Minibinder substitutions against an ASCH domain-containing protein

The target was an ASCH domain-containing protein.

Target sequence: MDHVAIMKKSWKLLPKIISGEKKIESRWYKTRCEAWGKVKARDTVYFKDSGEPVTVKAGVSKVMEFKDLDALKVREIIHRYGGKDGIGSSDLEYFCDWAKDKKYCILIFLSHPSYVTPFAVDKAGFGSARAWISIENINRIKIKNNHTKI

Starting binder sequence: ETVIEKVLRLLRERGVNLTRDEAMDLLLPVFFGDGGQPPASPNANALKKVMAEVVKELTPEEQEEQRRQLEEYL

Modelled complex:
């Protein structure tokens, strides 16, 4: 399957993916999300910043799914994997506090990150407020050149 | 004055100076939840309460317009 990860533009995480500083994309939830069980090894993740087209892709080398989390298990995950997720060592305690009430975590291990020719995606079929899209093939949601819409 | 310009003004009145993109990114979790993503910095989480307070100062019509703009932004 193909996936679109929508990132917050001001966080500037796409350069960290390209450089290899960020090797994991993590998603944390209080309730089971629609992405649960849908991301598998050999899938492709396409990355876009909010308000921008897709500009980056990476392969999925491994997926780890955690459920029934408590604050201690959350802390263990963040301390073990936070560096690869791009969390600075001085920020680990802050992220533990943020995530302490999350019950589900998905860790997506990224491989061979690369730039792509930018393309927009049609989000209408997936609920326009979602930050994650899973689709059988990305070409089903690529928007063809429509410069007047921007 | 657009709704996002009003939000930026209300933030400045509280001593918070954000760019448009920073404000839009911080408004997303107020309207839609955090999307499963940790904040980029401790300051982002500390500002979450201030952003919620600012949104409460908007009329229902302004809140709906901000929601539409965030859906397009995302």
């Amino acid at each position: 399957m193909d996936h679109v990860a929508i990132m917050k533009k001001s966080w500037k995480l796409l350069p960290k993916i390209i450089s290899g500083e960020k090797k994991i994309e993590s998603r944390w939830y209080k309730t089971r999300c629609e992405a649960w069980g849908k991301v598998k090894a050999r899938d492709t993740v396409y990355f876009k910043d909010s308000g921008e087209p897709v500009t980056v892709k990476a392969g999925v080398s491994k997926v780890m799914e955690f459920k029934d989390l408590d604050a201690l298990k959350v802390r263990e995950i963040i301390h073990r994997y936070g560096g690869k997720d791009g969390i600075g060592s001085s920020d680990l305690e802050y992220f533990c506090d943020w995530a302490k009430d999350k019950k589900y975590c998905i860790l997506i291990f990224l491989s061979h990150p690369s730039y792509v020719t930018p393309f927009a995606v049609d989000k209408a079929g997936f609920g326009s407020a979602r930050a994650w899209i899973s689709i059988e093939n990305i070409n089903r949601i690529k928007i063809k050149n429509n410069h007047t819409k921007i | 004055e657009t709704v996002i310009e009003k939000v930026l003004r209300l933030l400045r009145e509280r001593g918070v100076n954000l760019t448009r993109d920073e404000a839009m990114d911080l408004l997303l979790p107020v309207f839609f939840g955090d999307g499963g993503q940790p904040p980029a910095s401790p300051n982002a989480n500390a500002l979450k309460k201030v952003m919620a307070e600012v949104v409460k100062e908007l009329t229902p019509e302004e809140q709906e317009e901000q929601r539409r703009q965030l859906e397009e932004y995302l």

All structures and binding effects below were computed, not measured, and should be read as predictions.

Trial 1. The D25→T + E72→Q variant was expected to bind more weakly than the starting design. In binder helix 2, D25 had rested against target K8 and hydrogen-bonded to the K9 and S10 backbone and the S10 side chain. Threonine, shorter and uncharged, held none of these contacts, and binder D21 lost its salt bridge to target K9. Binder position 72 only grazed target K123 either way, making position 25 the likelier cause. The starting design remained the template, the best design so far.

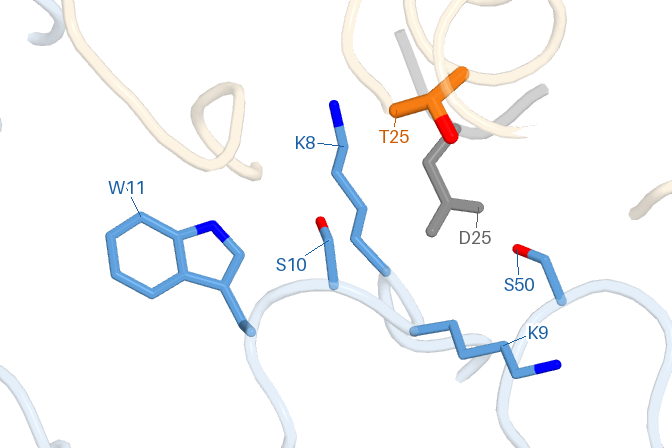
D25→T near target K8, K9 and S10, with the old side chain gray, the new one orange and target residues blue. The close-ups each come from a single predicted structure, whose polar contacts are dashed; only those that persist from model to model count as bonds in the text.

Trial 2. In terms of predicted binding, A40→P + L74→M was an improvement over the template. Proline lay against target W11 as alanine had, and may have stiffened the binder's loop. At the C-terminus, methionine kept the backbone hydrogen bonds to target K48 and K123 and packed against I6 and A131, whereas leucine had met A129. The trial did not separate the two effects, and both substitutions were carried forward.

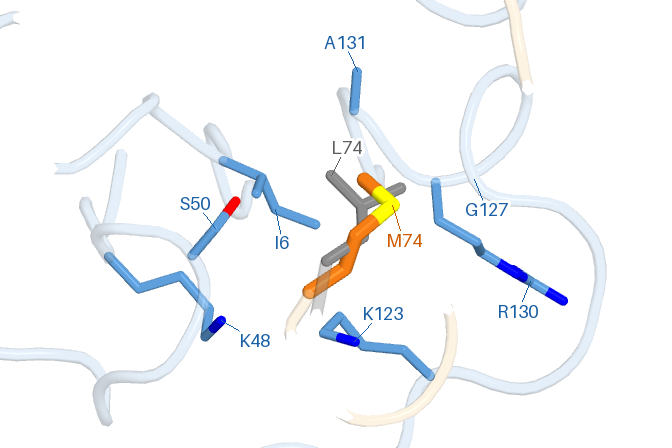
L74→M among target I6, K48, K123 and A131.

Trial 3. With E22→G + G36→M, predicted binding worsened sharply. Binder G36 had formed a backbone-to-backbone hydrogen bond with target W28. Methionine lost that bond and lay against target K8 and A131, while binder G35 and Q37 let go of target R27, suggesting a displaced loop. Binder position 22 hardly met the target before or after, although glycine could have weakened its helix. Neither substitution was kept.

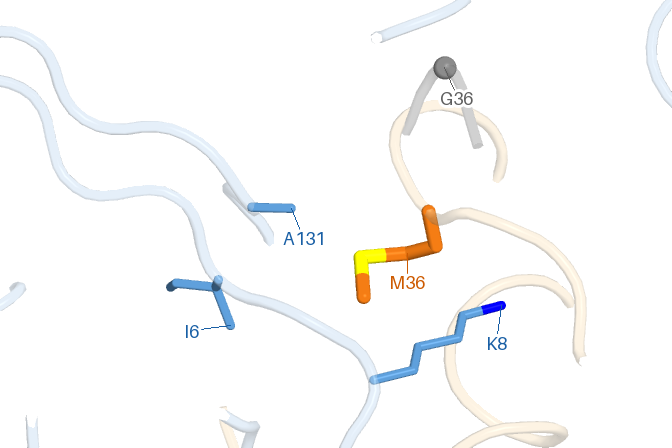
G36→M near target I6, K8 and A131, with the old binder laid onto the new pose.

Trial 4. For P29→I, the model gave improved binding. Proline in binder helix 2 had only brushed target K8, whereas isoleucine packed against both K8 and W11. Binder D25 and Q37 gained hydrogen bonds, although L28 and N45 lost packing contacts. A larger hydrophobic side chain probably suited the tryptophan ring and the lysine's carbon chain, and removing proline may have steadied the helix. I29 entered the template.

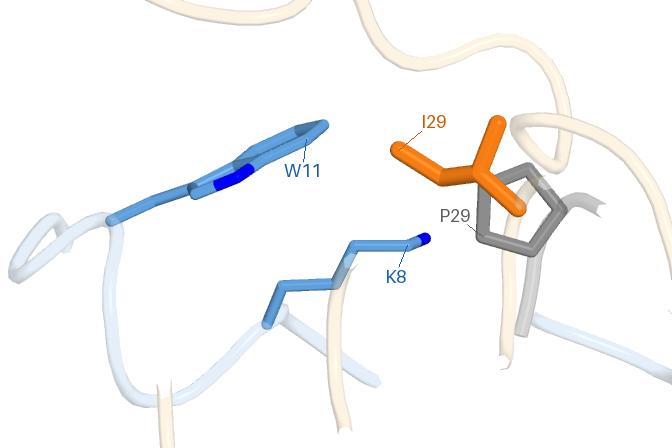
P29→I beside target K8 and W11.

Trial 5. The L28→W + Q37→L variant was expected to bind less tightly than the template. Tryptophan reached target I6, K8, S50 and A131, but binder M74 lost its own packing on target I6 and A131, as though the two competed for that surface. Leucine at binder position 37 touched target M7 and R27 but gave up glutamine's hydrogen bonds to the I6 backbone and K8. Either change could have been responsible, and both were dropped.

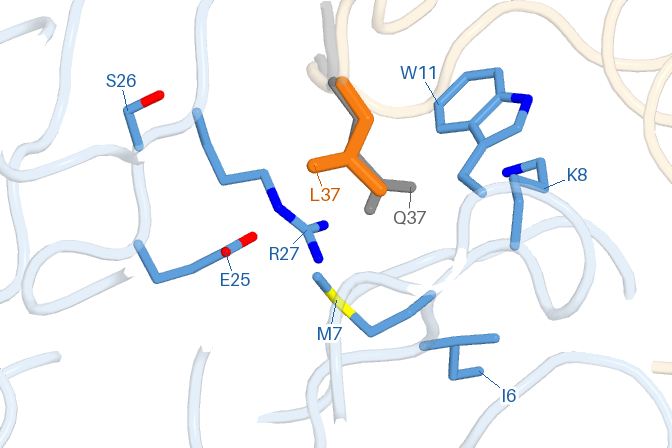
Q37→L among target I6, M7, K8, W11 and R27.

Trial 6. In modelled binding, D25→L + E71→R was a large step backward. Leucine resembles aspartate in size, but its side chain cannot accept hydrogen bonds, and those to target K9, S10 and S50 disappeared. Binder D21, E22 and I29 also lost contacts along the same helix. Arginine gave up the glutamate's packing on target S128 and scarcely reached K123, a like charge, so it may have added to the loss. The template was unchanged.

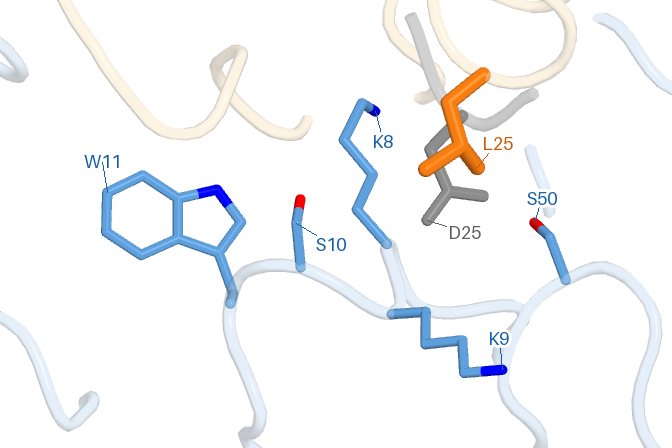
D25→L near target K8, K9, S10 and S50.

Trial 7. With P40→V + Y73→I, predicted binding held about level. Valine kept the contact with target W11 and added L13. Isoleucine preserved the backbone hydrogen bond to target G51 but lost tyrosine's packing on S50 and G51 and its hydrogen bond to S50. Either the tyrosine side chain was dispensable or gains and losses cancelled. The template retained P40 and Y73.

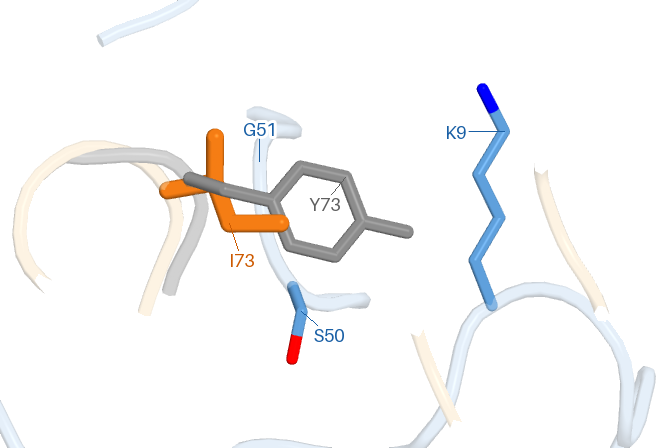
Y73→I beside target K9, S50 and G51.

Trial 8. Model output for N45→P + Q66→M indicated improved binding. Asparagine in binder helix 3 had no lasting target contact in the template, whereas proline settled against target Y94, the kind of aromatic ring that prolines often favor. Binder L28 also regained contact with target K8. Binder position 66 stayed off the interface, which pointed toward the proline without isolating it. Both substitutions joined the template.

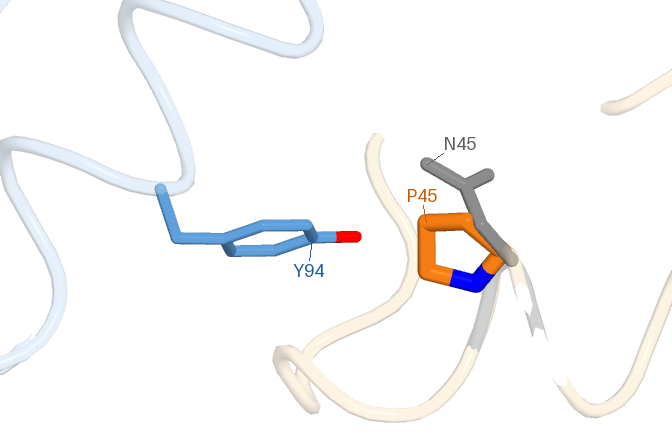
N45→P beside target Y94.

Trial 9. One would have expected the F32→A + G36→V variant to bind more weakly than the template. Alanine removed the phenylalanine's contact with target A129. Valine kept the backbone bond to target W28 and touched Y29, but nearby binder D34 left target W98 for a salt bridge with K8. Lost hydrophobic packing and a loop rearranged around a branched side chain were both plausible causes. The pair was discarded.

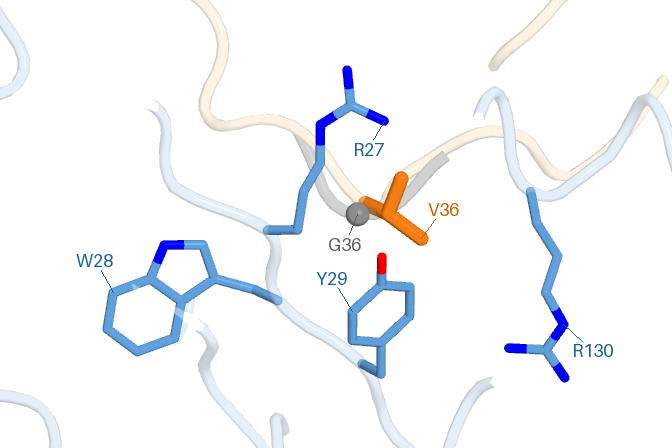
G36→V near target R27, W28 and Y29.

Trial 10. For predicted binding, M74→Q was neither a clear gain nor a clear loss. Glutamine kept the packing on target I6 and the backbone hydrogen bonds to K48 and K123. It traded methionine's packing on target A129 and A131 for hydrogen bonds to the A129 and R130 backbone, apparently an even exchange. M74 stayed in the template.

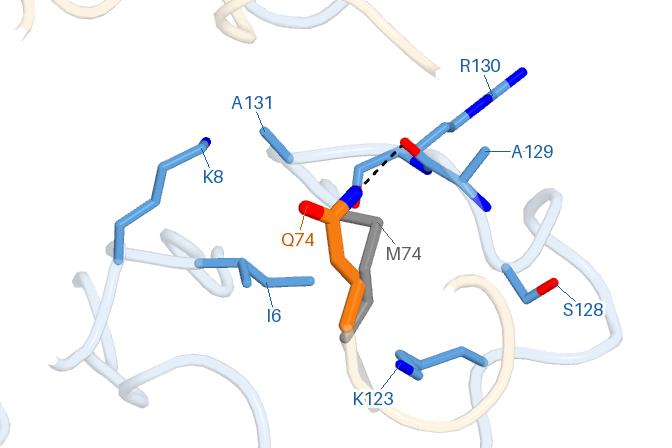
M74→Q among target I6, K123, A129, R130 and A131.

Trial 11. With D25→S alone, computed binding worsened. Serine still touched target K8 and hydrogen-bonded to S10, but lost the bonds to S50 and to the K9 and S10 backbone. Binder Y73 also lost its bond to target S50. A small hydroxyl apparently could not replace a carboxylate, which can accept several hydrogen bonds while complementing nearby lysines. The template kept D25.

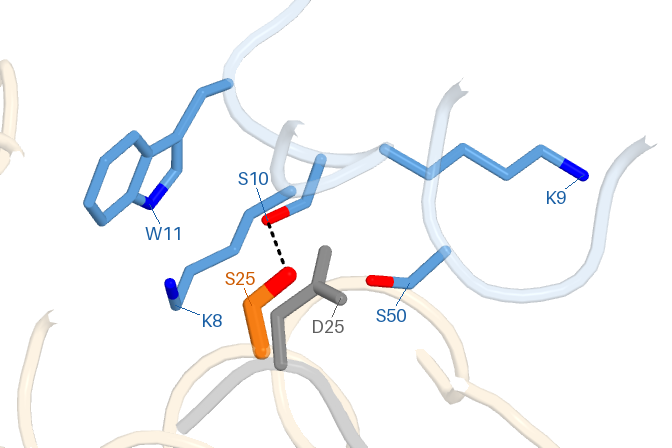
D25→S near target K8, K9, S10 and S50.

Trial 12. For M74→L, the model gave essentially unaltered binding. Restoring the starting residue preserved the contact with target I6 and the backbone bonds to K48 and K123, while other packing shifted from A129 and A131 to S128. Leucine, methionine and glutamine thus fared alike, hinting that binder P40 had supplied the gain in trial 2, although the template had changed since then. Methionine was retained.

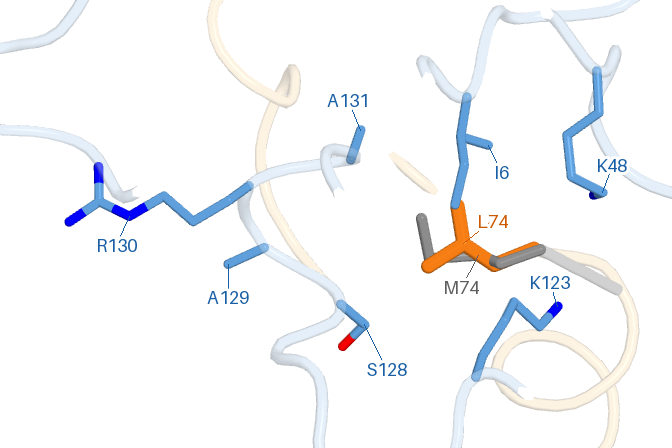
M74→L among target I6, K48, K123 and S128.

Trial 13. The P38→W variant was expected to bind more weakly than the template. Proline had sat against target F95 and W98. Tryptophan kept both, reached target I87 and added hydrogen bonds to S26 and D85, so the contacts did not explain the result. One possibility was that the binder loop depended on proline's rigidity and compact shape. P38 stayed.

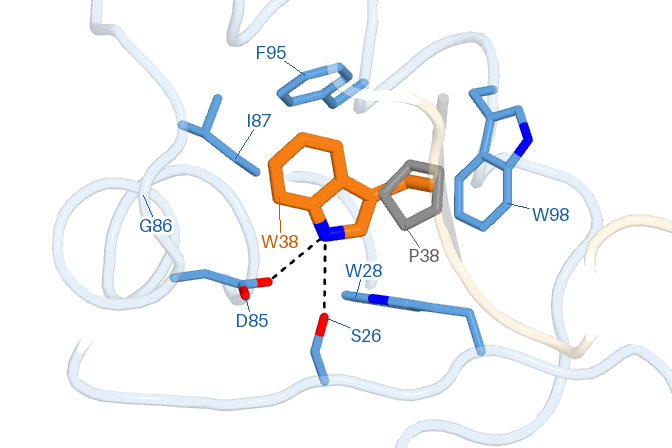
P38→W among target S26, D85, I87, F95 and W98.

Trial 14. In predicted binding, G36→W + P38→M was a major step backward. Tryptophan kept the backbone bond to target W28 and added packing on I6, K8 and A131. Methionine retained target F95 and W98 and extended to W28, I78 and I87. However, binder D34 moved from target W98 toward Y29 and K30, and binder D25 lost its bond to target S50. Replacing both glycine and proline probably distorted the loop, and neither change was kept.

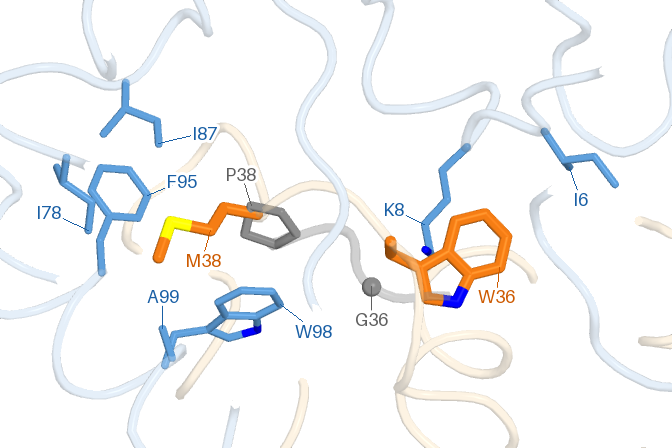
G36→W + P38→M among target I6, K8, I78, I87, F95 and W98.

Trial 15. With D25→Y, modelled binding fell steeply. Tyrosine still leaned on target K8 but made none of aspartate's hydrogen bonds. Binder D21, E22 and L28 lost their packing, despite new contacts from P38 and P40 in the loop. Together with the threonine, leucine and serine variants, this suggested that the short carboxylate anchored helix 2 against the target. The template was unchanged.

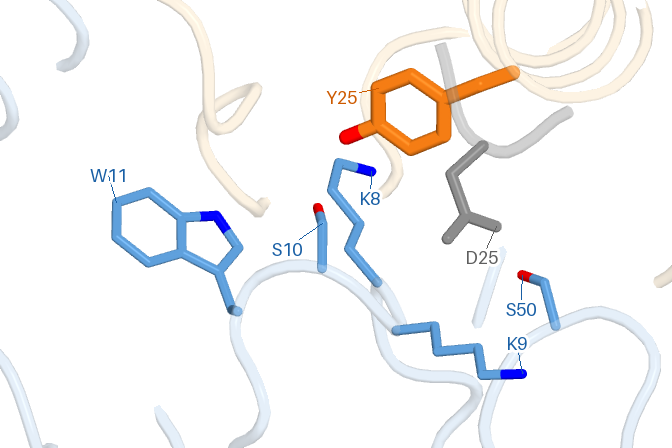
D25→Y near target K8, K9, S10 and W11.

Trial 16. Model output for G36→D indicated impaired binding. Aspartate kept the backbone bond to target W28 and gained a salt bridge with R27 and a hydrogen bond to Y29. In exchange, binder G35 lost its backbone bond to target R27, and binder I29 and D34 lost packing on target W11 and W98, respectively. Every replacement of G36 had disturbed neighboring contacts, suggesting that the loop needed glycine's small size or backbone freedom. G36 stayed.

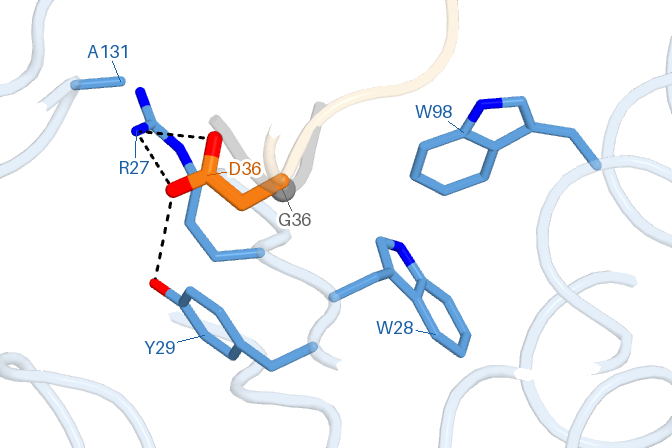
G36→D near target R27, W28, Y29 and W98.

Trial 17. The S41→L + E72→P variant was expected to bind far more weakly than the template. Leucine lost serine's backbone hydrogen bond to target Y94, and binder P42 left that ring too. P72 gained a backbone bond to target K123, but binder D25 and Y73 lost side-chain bonds to target S50, perhaps because proline distorted helix 4. The damage could not be assigned to one substitution, and both were dropped.

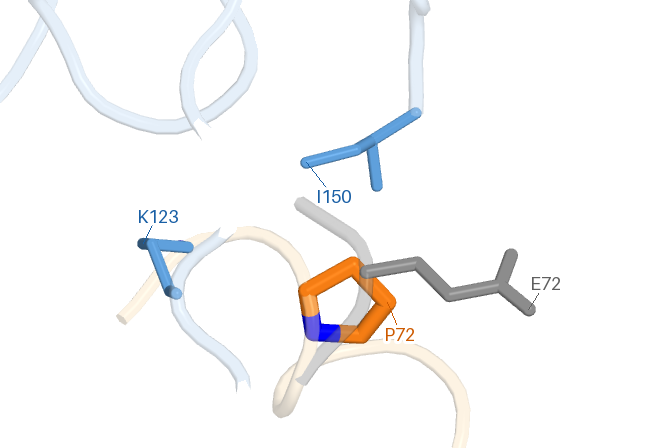
E72→P near target K123 and I150.

The best design overall was the template from trial 8, carrying P29→I + A40→P + N45→P + Q66→M + L74→M. It was predicted to bind far better than the starting design, and its interface was modelled with confidence.

Final binder sequence: ETVIEKVLRLLRERGVNLTRDEAMDLLLIVFFGDGGQPPPSPNAPALKKVMAEVVKELTPEEQEEMRRQLEEYM

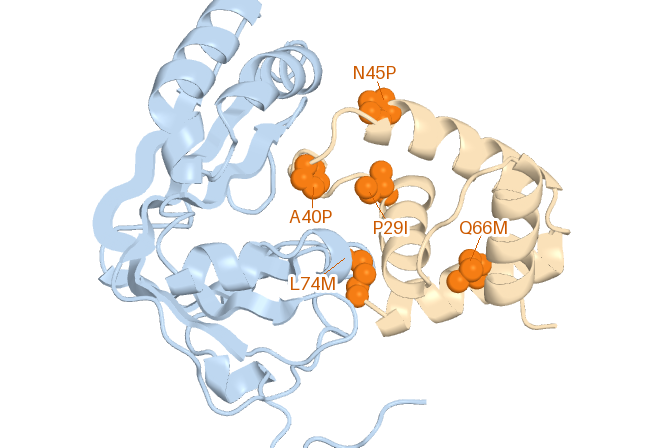
The final complex, with the target pale blue, the binder pale orange and side chains that differ from the start as orange spheres.

In binder helix 2, the predictions favored aspartate at position 25, hydrogen-bonded to target K9, S10 and S50, and a hydrophobic isoleucine at 29 against target W11. In the following loop they favored glycine at 36, paired with the target W28 backbone, and proline at 38 against target F95 and W98. Prolines at binder positions 40 and 45, facing target W11 and Y94, came with gains, and replacing binder L28, F32, Q37 or S41 came with losses, though all of these were tested only in pairs.

The binder's C-terminus was more tolerant: position 74 accepted leucine, methionine or glutamine, each touching target I6 and bonding through its backbone to K48 and K123. The predictions argued against removing the carboxylate at binder position 25, adding a side chain at 36 or putting a bulky residue at 38, even when the new residue made additional contacts.